# A nanobody against a Nitrospirota Smr domain

A phenylalanine on a target helix marked this site, with charged side chains nearby and a hydrophobic strand alongside. The target was an Smr domain-containing protein from unclassified Nitrospirota, and the binder a 124-residue nanobody, numbered sequentially.

Target sequence: MPEALEEVERFLDRATLSGFSSAMIIHGIGTGALKMAVTELLKDHPLVSALRPGKPEEGGPGVTVAELKT

Starting nanobody: QVQLVESGGGLVQAGGSLRLSCAASGRTFSIKLMGWFRQAPGKEREFVAAILWGSGVTYYADSVKGRFTISRDNAKNTVYLQMNSLKPEDTAVYYCAATVDEIILLFPEFMNYWGQGTQVTVSS

The two are predicted to dock like this:
């Protein structure tokens, strides 16, 4: 697992304690491997209430937005 | 290795404008995103604006949308931050930052390289 994914997981703990309501993860389109890895990390994560793709102005399918439980 | 050098900071009256520059050197082909963060006295460093190197998609903090514009000059490996309609609340040290990582979050701990910082002071 890339070090960046480990850092994202540790960040989620700090982000919810700091009161952030969402986190935008920019991973690109490519083969879809990075999007899949991000999705698998986050889809059942206890601090994540929902996942959505980025809006067009956010970068579209190259972005995943995690909504965070407060 | 990537080195980042900022310029363009200074003192300006409220309502005024400044343009910051950040020149990248070294292994610039590895850069995935460049952007700007800022830190006001007694506060944590916060995201301001960023641009993806490949696609050119831009991102802005809500507090600066419509007032700040990030752009790049591909030939010079340089990004610019045009800051218009400046407010005293924009007073901070502005840092250029870059990441080479494939997975990017717009937070300070996810940036691999930092400039030295340039002071922007907006007087009322």

In the starting model, binder CDR3 residues L105, F107 and F110 gathered around that phenylalanine, target F11, while binder L52, I104 and L106 lay against I26 on the target strand. All structures and outcomes here were computed, not measured. Each mutant was compared with the baseline, the best design up to that point.

## 1. I104L/L105M/F110E

The binder was modified through I104L/L105M/F110E, and its predicted affinity fell sharply. In CDR3, I104 had made a backbone hydrogen bond with target I26, L105 had met F11 and I25, and F110 had covered E7, V8 and F11. The mutant could not be placed reliably. Glutamate near target E7 may have been repelled, though no replacement was isolated.

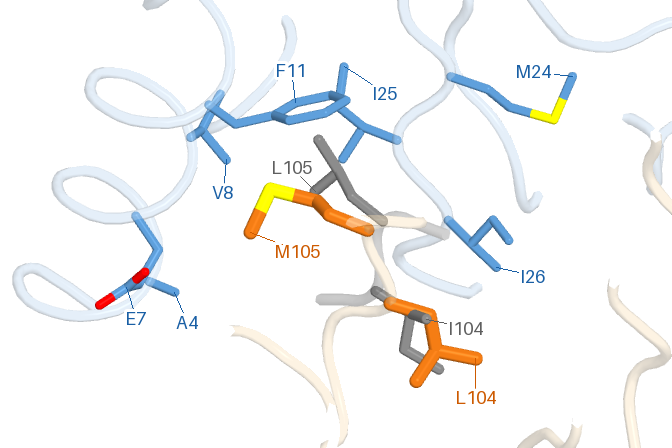
L105M and I104L near target F11, I25 and I26, with old side chains gray, new ones orange and target residues blue. These views use one predicted model apiece and draw its polar contacts as dashes; the description keeps to bonds found in a majority of the models.

## 2. V57T

V57T seemed to leave predicted affinity where it was. The CDR2 valine had only grazed target G59, and the similarly sized threonine brushed E57 and G59, suggesting a peripheral position. Valine stayed.

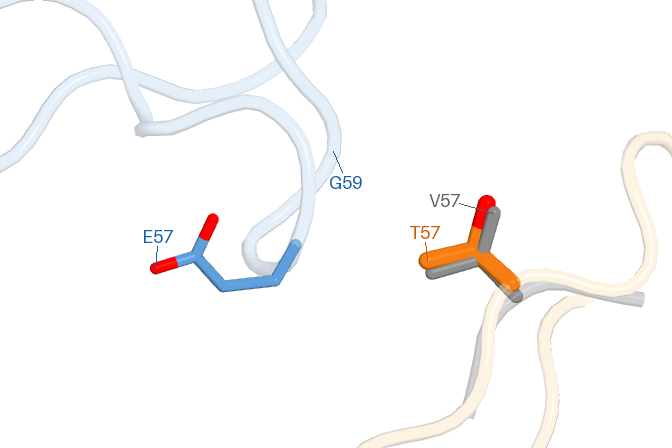
V57T beside target E57 and G59.

## 3. Y59G/I104E/L106F

When Y59G/I104E/L106F was introduced, modelled binding was greatly weakened. CDR2's Y59 had rested on target M24, I26 and E58, hydrogen bonding to the E58 backbone, while I104 and L106 had flanked I26. No dependable pose remained. Removing the ring and bringing charge against a hydrophobic strand were both plausible causes.

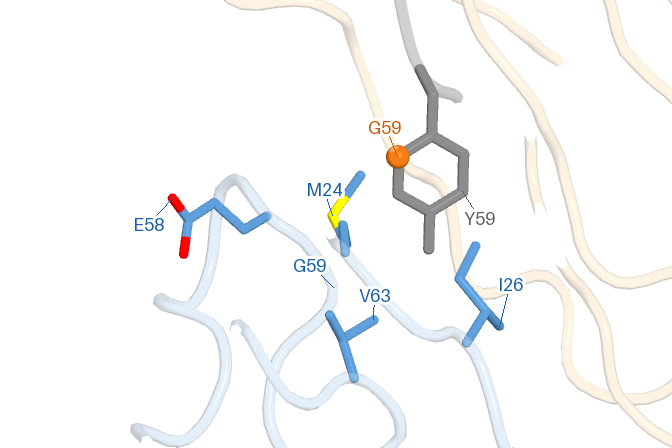
Y59G with target M24, I26 and E58.

## 4. E102Y

E102Y looked, by prediction, like a severe impairment. The CDR3 glutamate had leaned on target L34, and with tyrosine the binder found no convincing placement. Perhaps the ring was too bulky for this spot.

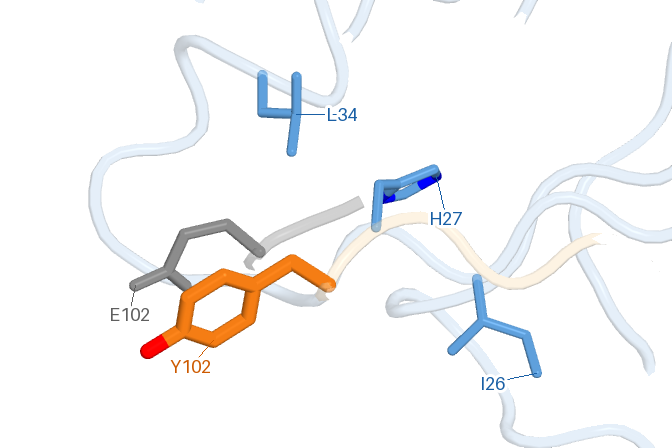
E102Y near target I26, H27 and L34.

## 5. E102N/I103Y/I104D

What E102N/I103Y/I104D did to computed binding was weaken it drastically. Binder E102 had touched target L34, I103 had met L5 and L34, and I104 had paired with I26. The mutant's position was uncertain. Exchanging two aliphatic side chains for a large ring and a charge may have spoiled the fit.

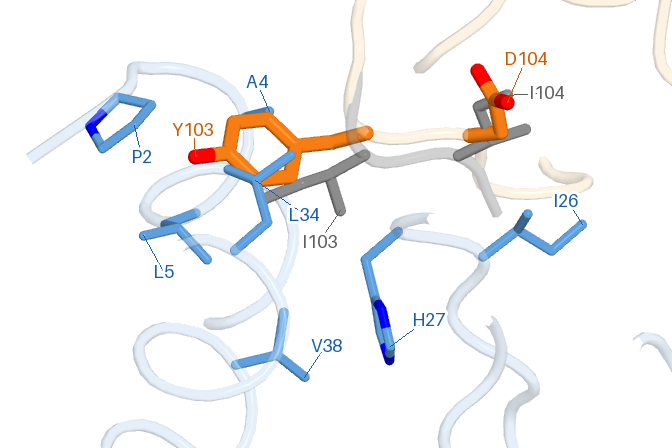
I103Y and I104D laid onto the earlier design's pose, near target L5, I26 and L34.

## 6. E102D

With E102D, the binder's predicted affinity rose. Aspartate kept the charge but was one methylene shorter, and it only skimmed target I26, H27 and L34. Binder I103 traded target L5 for V8, L105 gained E7, F110 lost V8, and framework E44 formed a salt bridge with target R14. The shorter side chain may have let the loop settle differently. This mutant became the baseline.

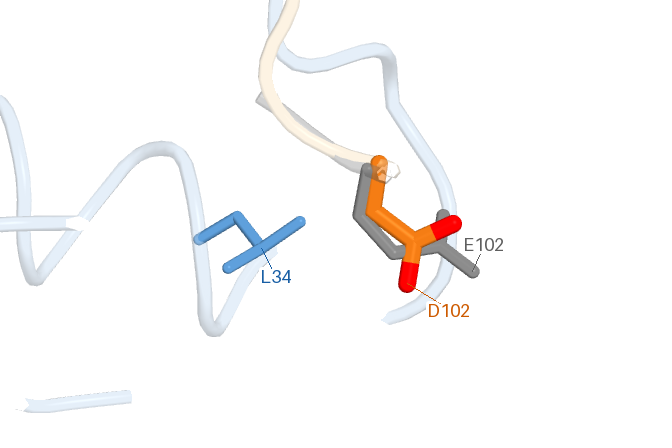
E102D beside target L34.

## 7. D101L/L106Y/F110I

D101L/L106Y/F110I appeared to leave predicted affinity far lower. In CDR3, D101 had lacked a persistent contact, L106 had met target I26, and F110 now lay across E7, R10 and F11. No reliable complex emerged. Extra bulk at 106 or the lost ring at 110 could have been responsible, as could altered loop shape.

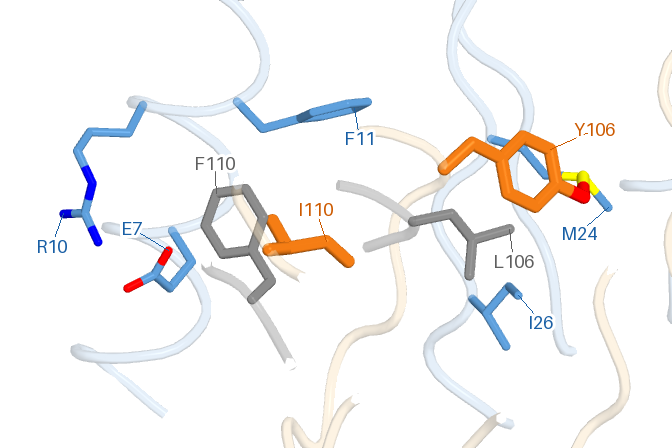
L106Y and F110I with target E7, R10, F11 and I26.

## 8. D102T/I103L/F110L

Once D102T/I103L/F110L entered the baseline, modelled binding was much weaker. Binder T102 kept the aspartate's light contacts, and L103 retained target A4, V8 and L34 while adding H27. L110, however, reached only E7, losing R10 and F11. That was the clearest structural loss, although the other replacements may have contributed.

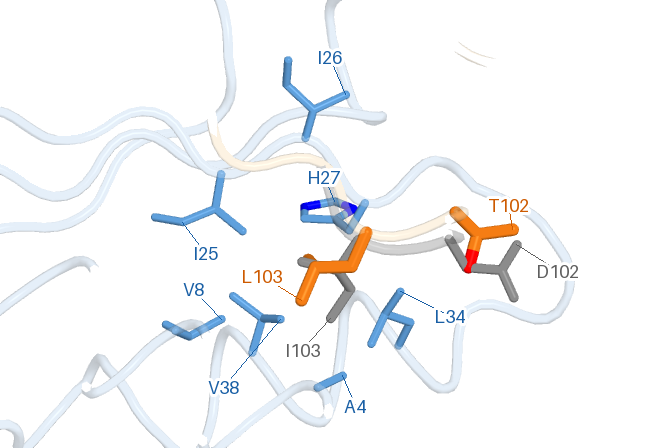
I103L and D102T near target A4, V8, H27 and L34.

## 9. G54S

G54S was a probable wash in the predictions. Neither glycine nor serine at this CDR2 position held a steady contact, so the added hydroxyl apparently had nothing to engage. Glycine was retained.

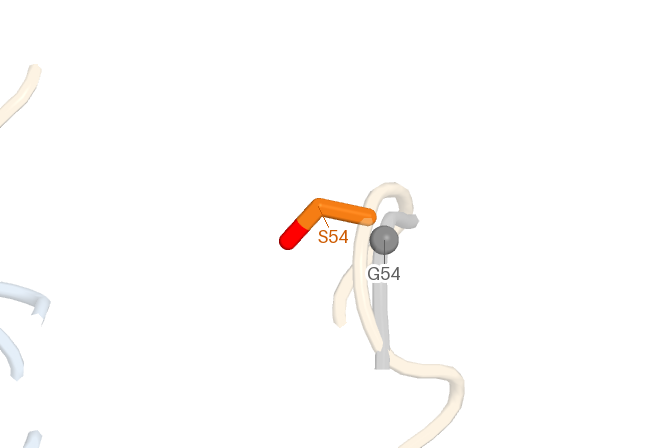
G54S, with no target residue close enough to draw.

## 10. V100T

What V100T did to expected binding was leave it much as it was. This CDR3 position made no lasting target contact with either residue, and threonine's similar branched shape probably preserved the loop. It was not carried forward.

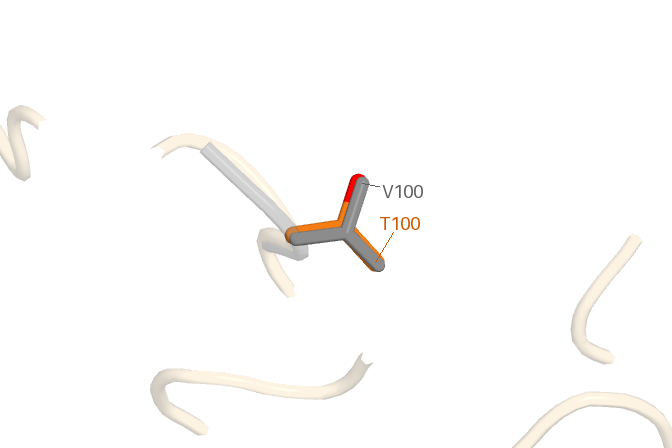
V100T, with no target residue near enough to show.

## 11. V57N

The binder was altered through V57N, and its predicted affinity held steady. Valine had packed against target G59 in this baseline, whereas asparagine just brushed P56 and G59. As with threonine, this edge seemed to tolerate polarity. The baseline was unchanged.

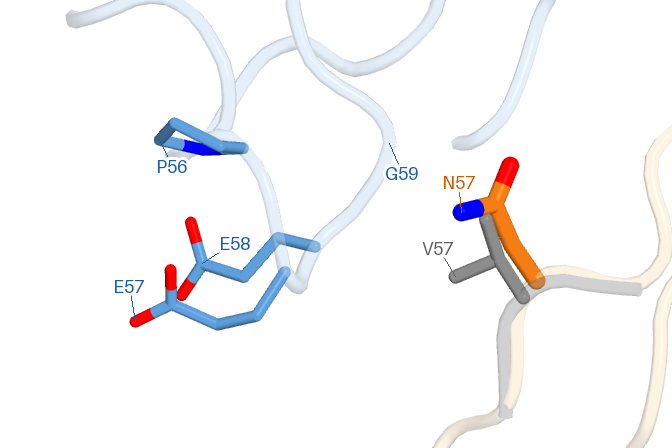
V57N beside target P56 and G59.

## 12. L105Y/F107T/E109N

It seemed that L105Y/F107T/E109N left computed affinity far lower. Binder L105 had contacted target E7, F11 and I25, F107 had spanned F11, R14, A15 and F20, and E109 had formed a salt bridge with R14. No trustworthy pose survived. Hydrophobic fit and charge pairing changed together, so the blame could not be divided.

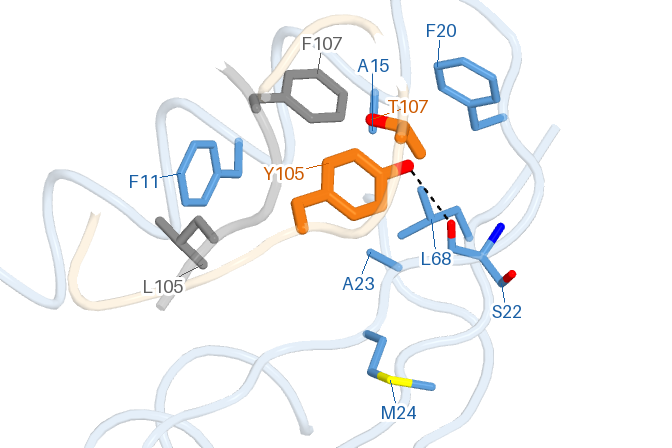
L105Y and F107T near target F11, A15 and F20.

## 13. E109K

When E109K was introduced, predicted binding was severely weakened. Glutamate had paired with target R14, and the lysine mutant could not be positioned with confidence. Reversing the charge presumably turned attraction into repulsion, with target R10 also nearby.

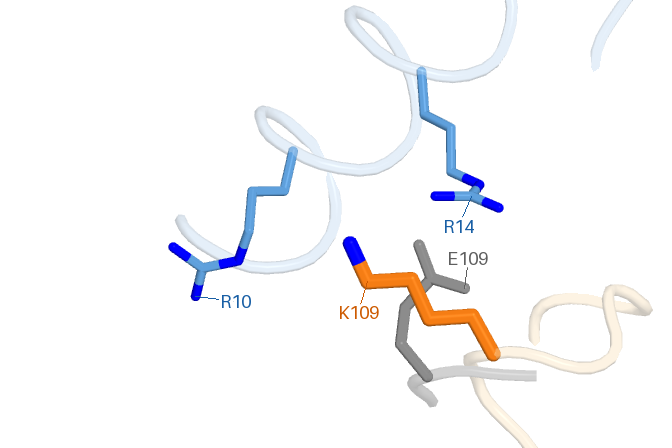
E109K with target R10 and R14.

## 14. L106Q

L106Q was, in the modelling, a major impairment. Leucine had lain against target I26, and glutamine gave no settled binding mode. An amide is costly to bury without hydrogen-bonding partners, which this hydrophobic patch probably could not supply.

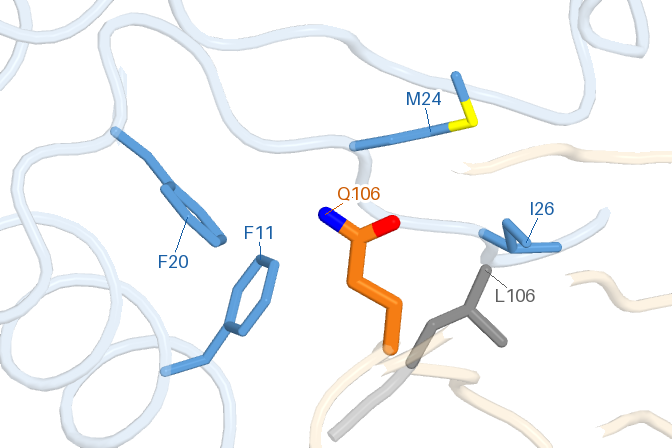
L106Q near target F11, F20, M24 and I26.

## 15. F110L

What F110L did to predicted binding was weaken it greatly. The ring had covered target E7, R10 and F11, and this mutant had no reliable placement. Together with leucine's shorter reach in mutant 8, this suggested that the position needed a broad aromatic face as well as hydrophobicity.

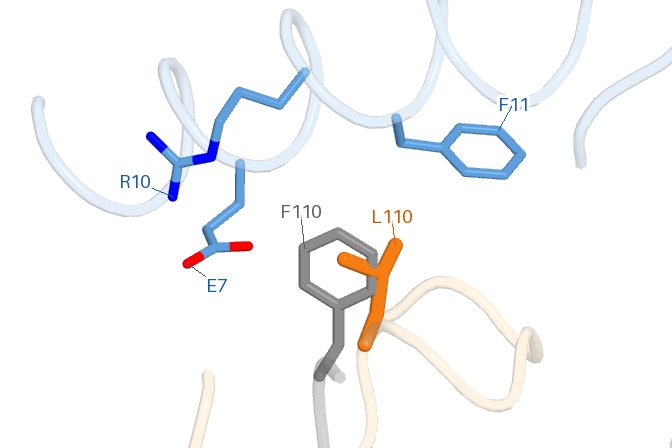
F110L with target E7, R10 and F11.

## 16. L52R

With L52R, the binder's modelled affinity fell. Both leucine and arginine at this CDR2 position packed against target I26, so the contacts did not explain the loss. A charge beside a nonpolar surface may have been unfavorable.

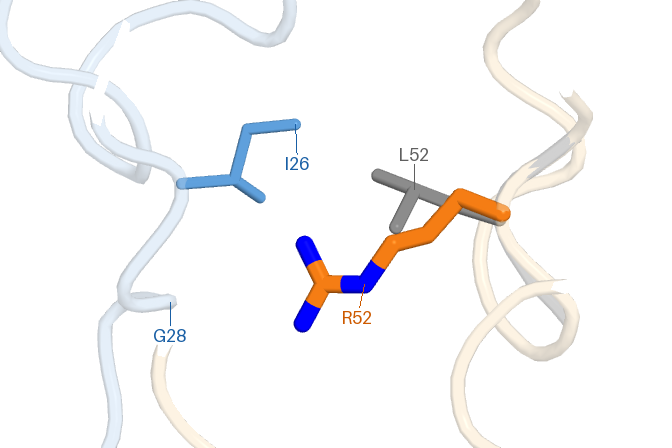
L52R near target I26 and G28.

## 17. L105W

L105W appeared to leave expected affinity much lower. Leucine had fitted among target E7, F11 and I25, between helix and strand, and tryptophan yielded no credible pose. The indole was probably too large for that space.

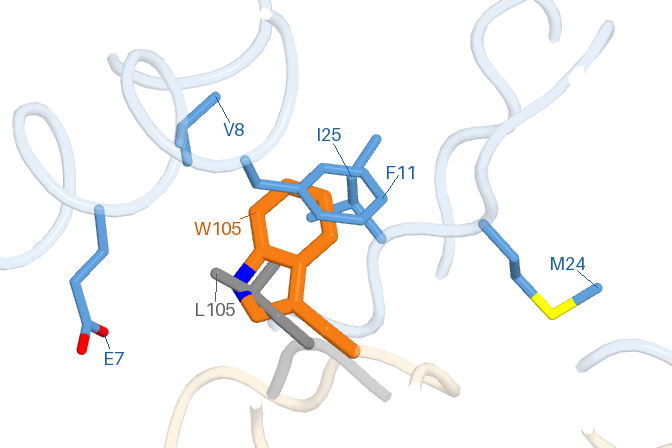
L105W among target E7, V8, F11 and I25.

## 18. V57N/T99D/F107M

When V57N/T99D/F107M was introduced, predicted binding improved. Binder N57 only grazed target G59, and position 99 in CDR3 had no steady contact before or after. M107 kept the phenylalanine's partners, target F11, R14, A15 and F20. Flexible methionine may have fitted better, or aspartate may have influenced the loop, but neither was tested alone, and V57N by itself had been neutral. All three entered the baseline.

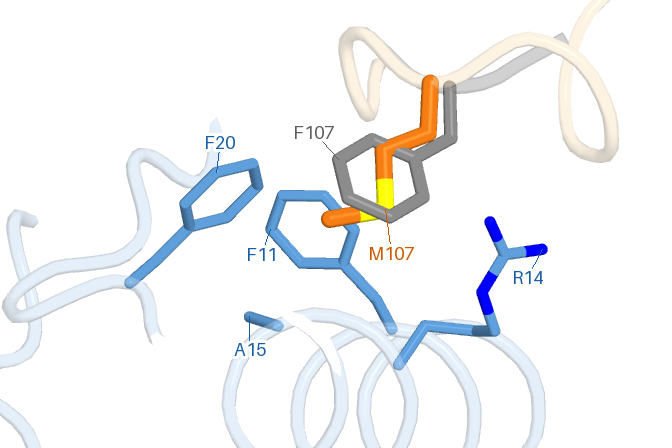
F107M with target F11, R14, A15 and F20.

## 19. Y59R

Y59R came out as a large predicted impairment. Arginine retained only target M24, losing the tyrosine's packing on I26 and E58 and its hydrogen bond to the E58 backbone. Any attraction to the target's nearby glutamates apparently failed to compensate, and tyrosine stayed.

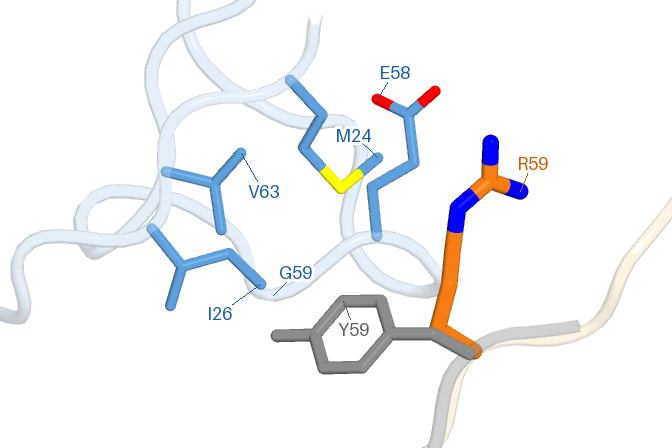
Y59R near target M24, I26 and E58.

## The final design

The best design was mutant 18, carrying V57N/T99D/E102D/F107M relative to the start. Its predicted binding was far better than the starting nanobody's, and its interface was modelled with confidence.

Final nanobody: QVQLVESGGGLVQAGGSLRLSCAASGRTFSIKLMGWFRQAPGKEREFVAAILWGSGNTYYADSVKGRFTISRDNAKNTVYLQMNSLKPEDTAVYYCAADVDDIILLMPEFMNYWGQGTQVTVSS

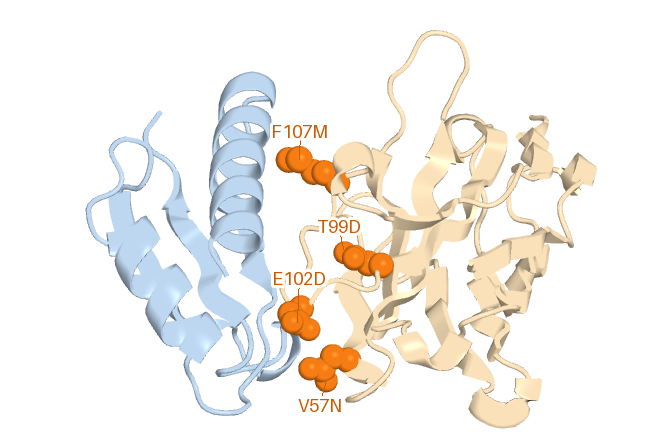
The final complex, with the target pale blue, the binder pale orange and side chains differing from the start as orange spheres.

## What this target wants

The predictions favored close hydrophobic packing around target F11 and I26. At F11, that meant leucine at binder 105, phenylalanine at 110, and methionine or phenylalanine at 107. At I26, it meant aliphatic residues at 52, 104 and 106, with the backbone hydrogen bond from 104 intact, and tyrosine at 59 reaching across to target M24 and E58. Binder I103 extended the packing to target A4, V8 and L34, although 103 and 104 were never varied alone.

Around that core, the models preferred glutamate at binder 109 opposite target R14, and a short aspartate at 102. Binder positions 54, 57 and 100 tolerated the small polar replacements tried. Binder D101 ended near the like-charged target E7, a possible liability never tested separately.

The predictions argued against large rings at binder 102 or 105, a polar side chain at 106, leucine in place of the ring at 110, and positive charge at 52, 59 or 109.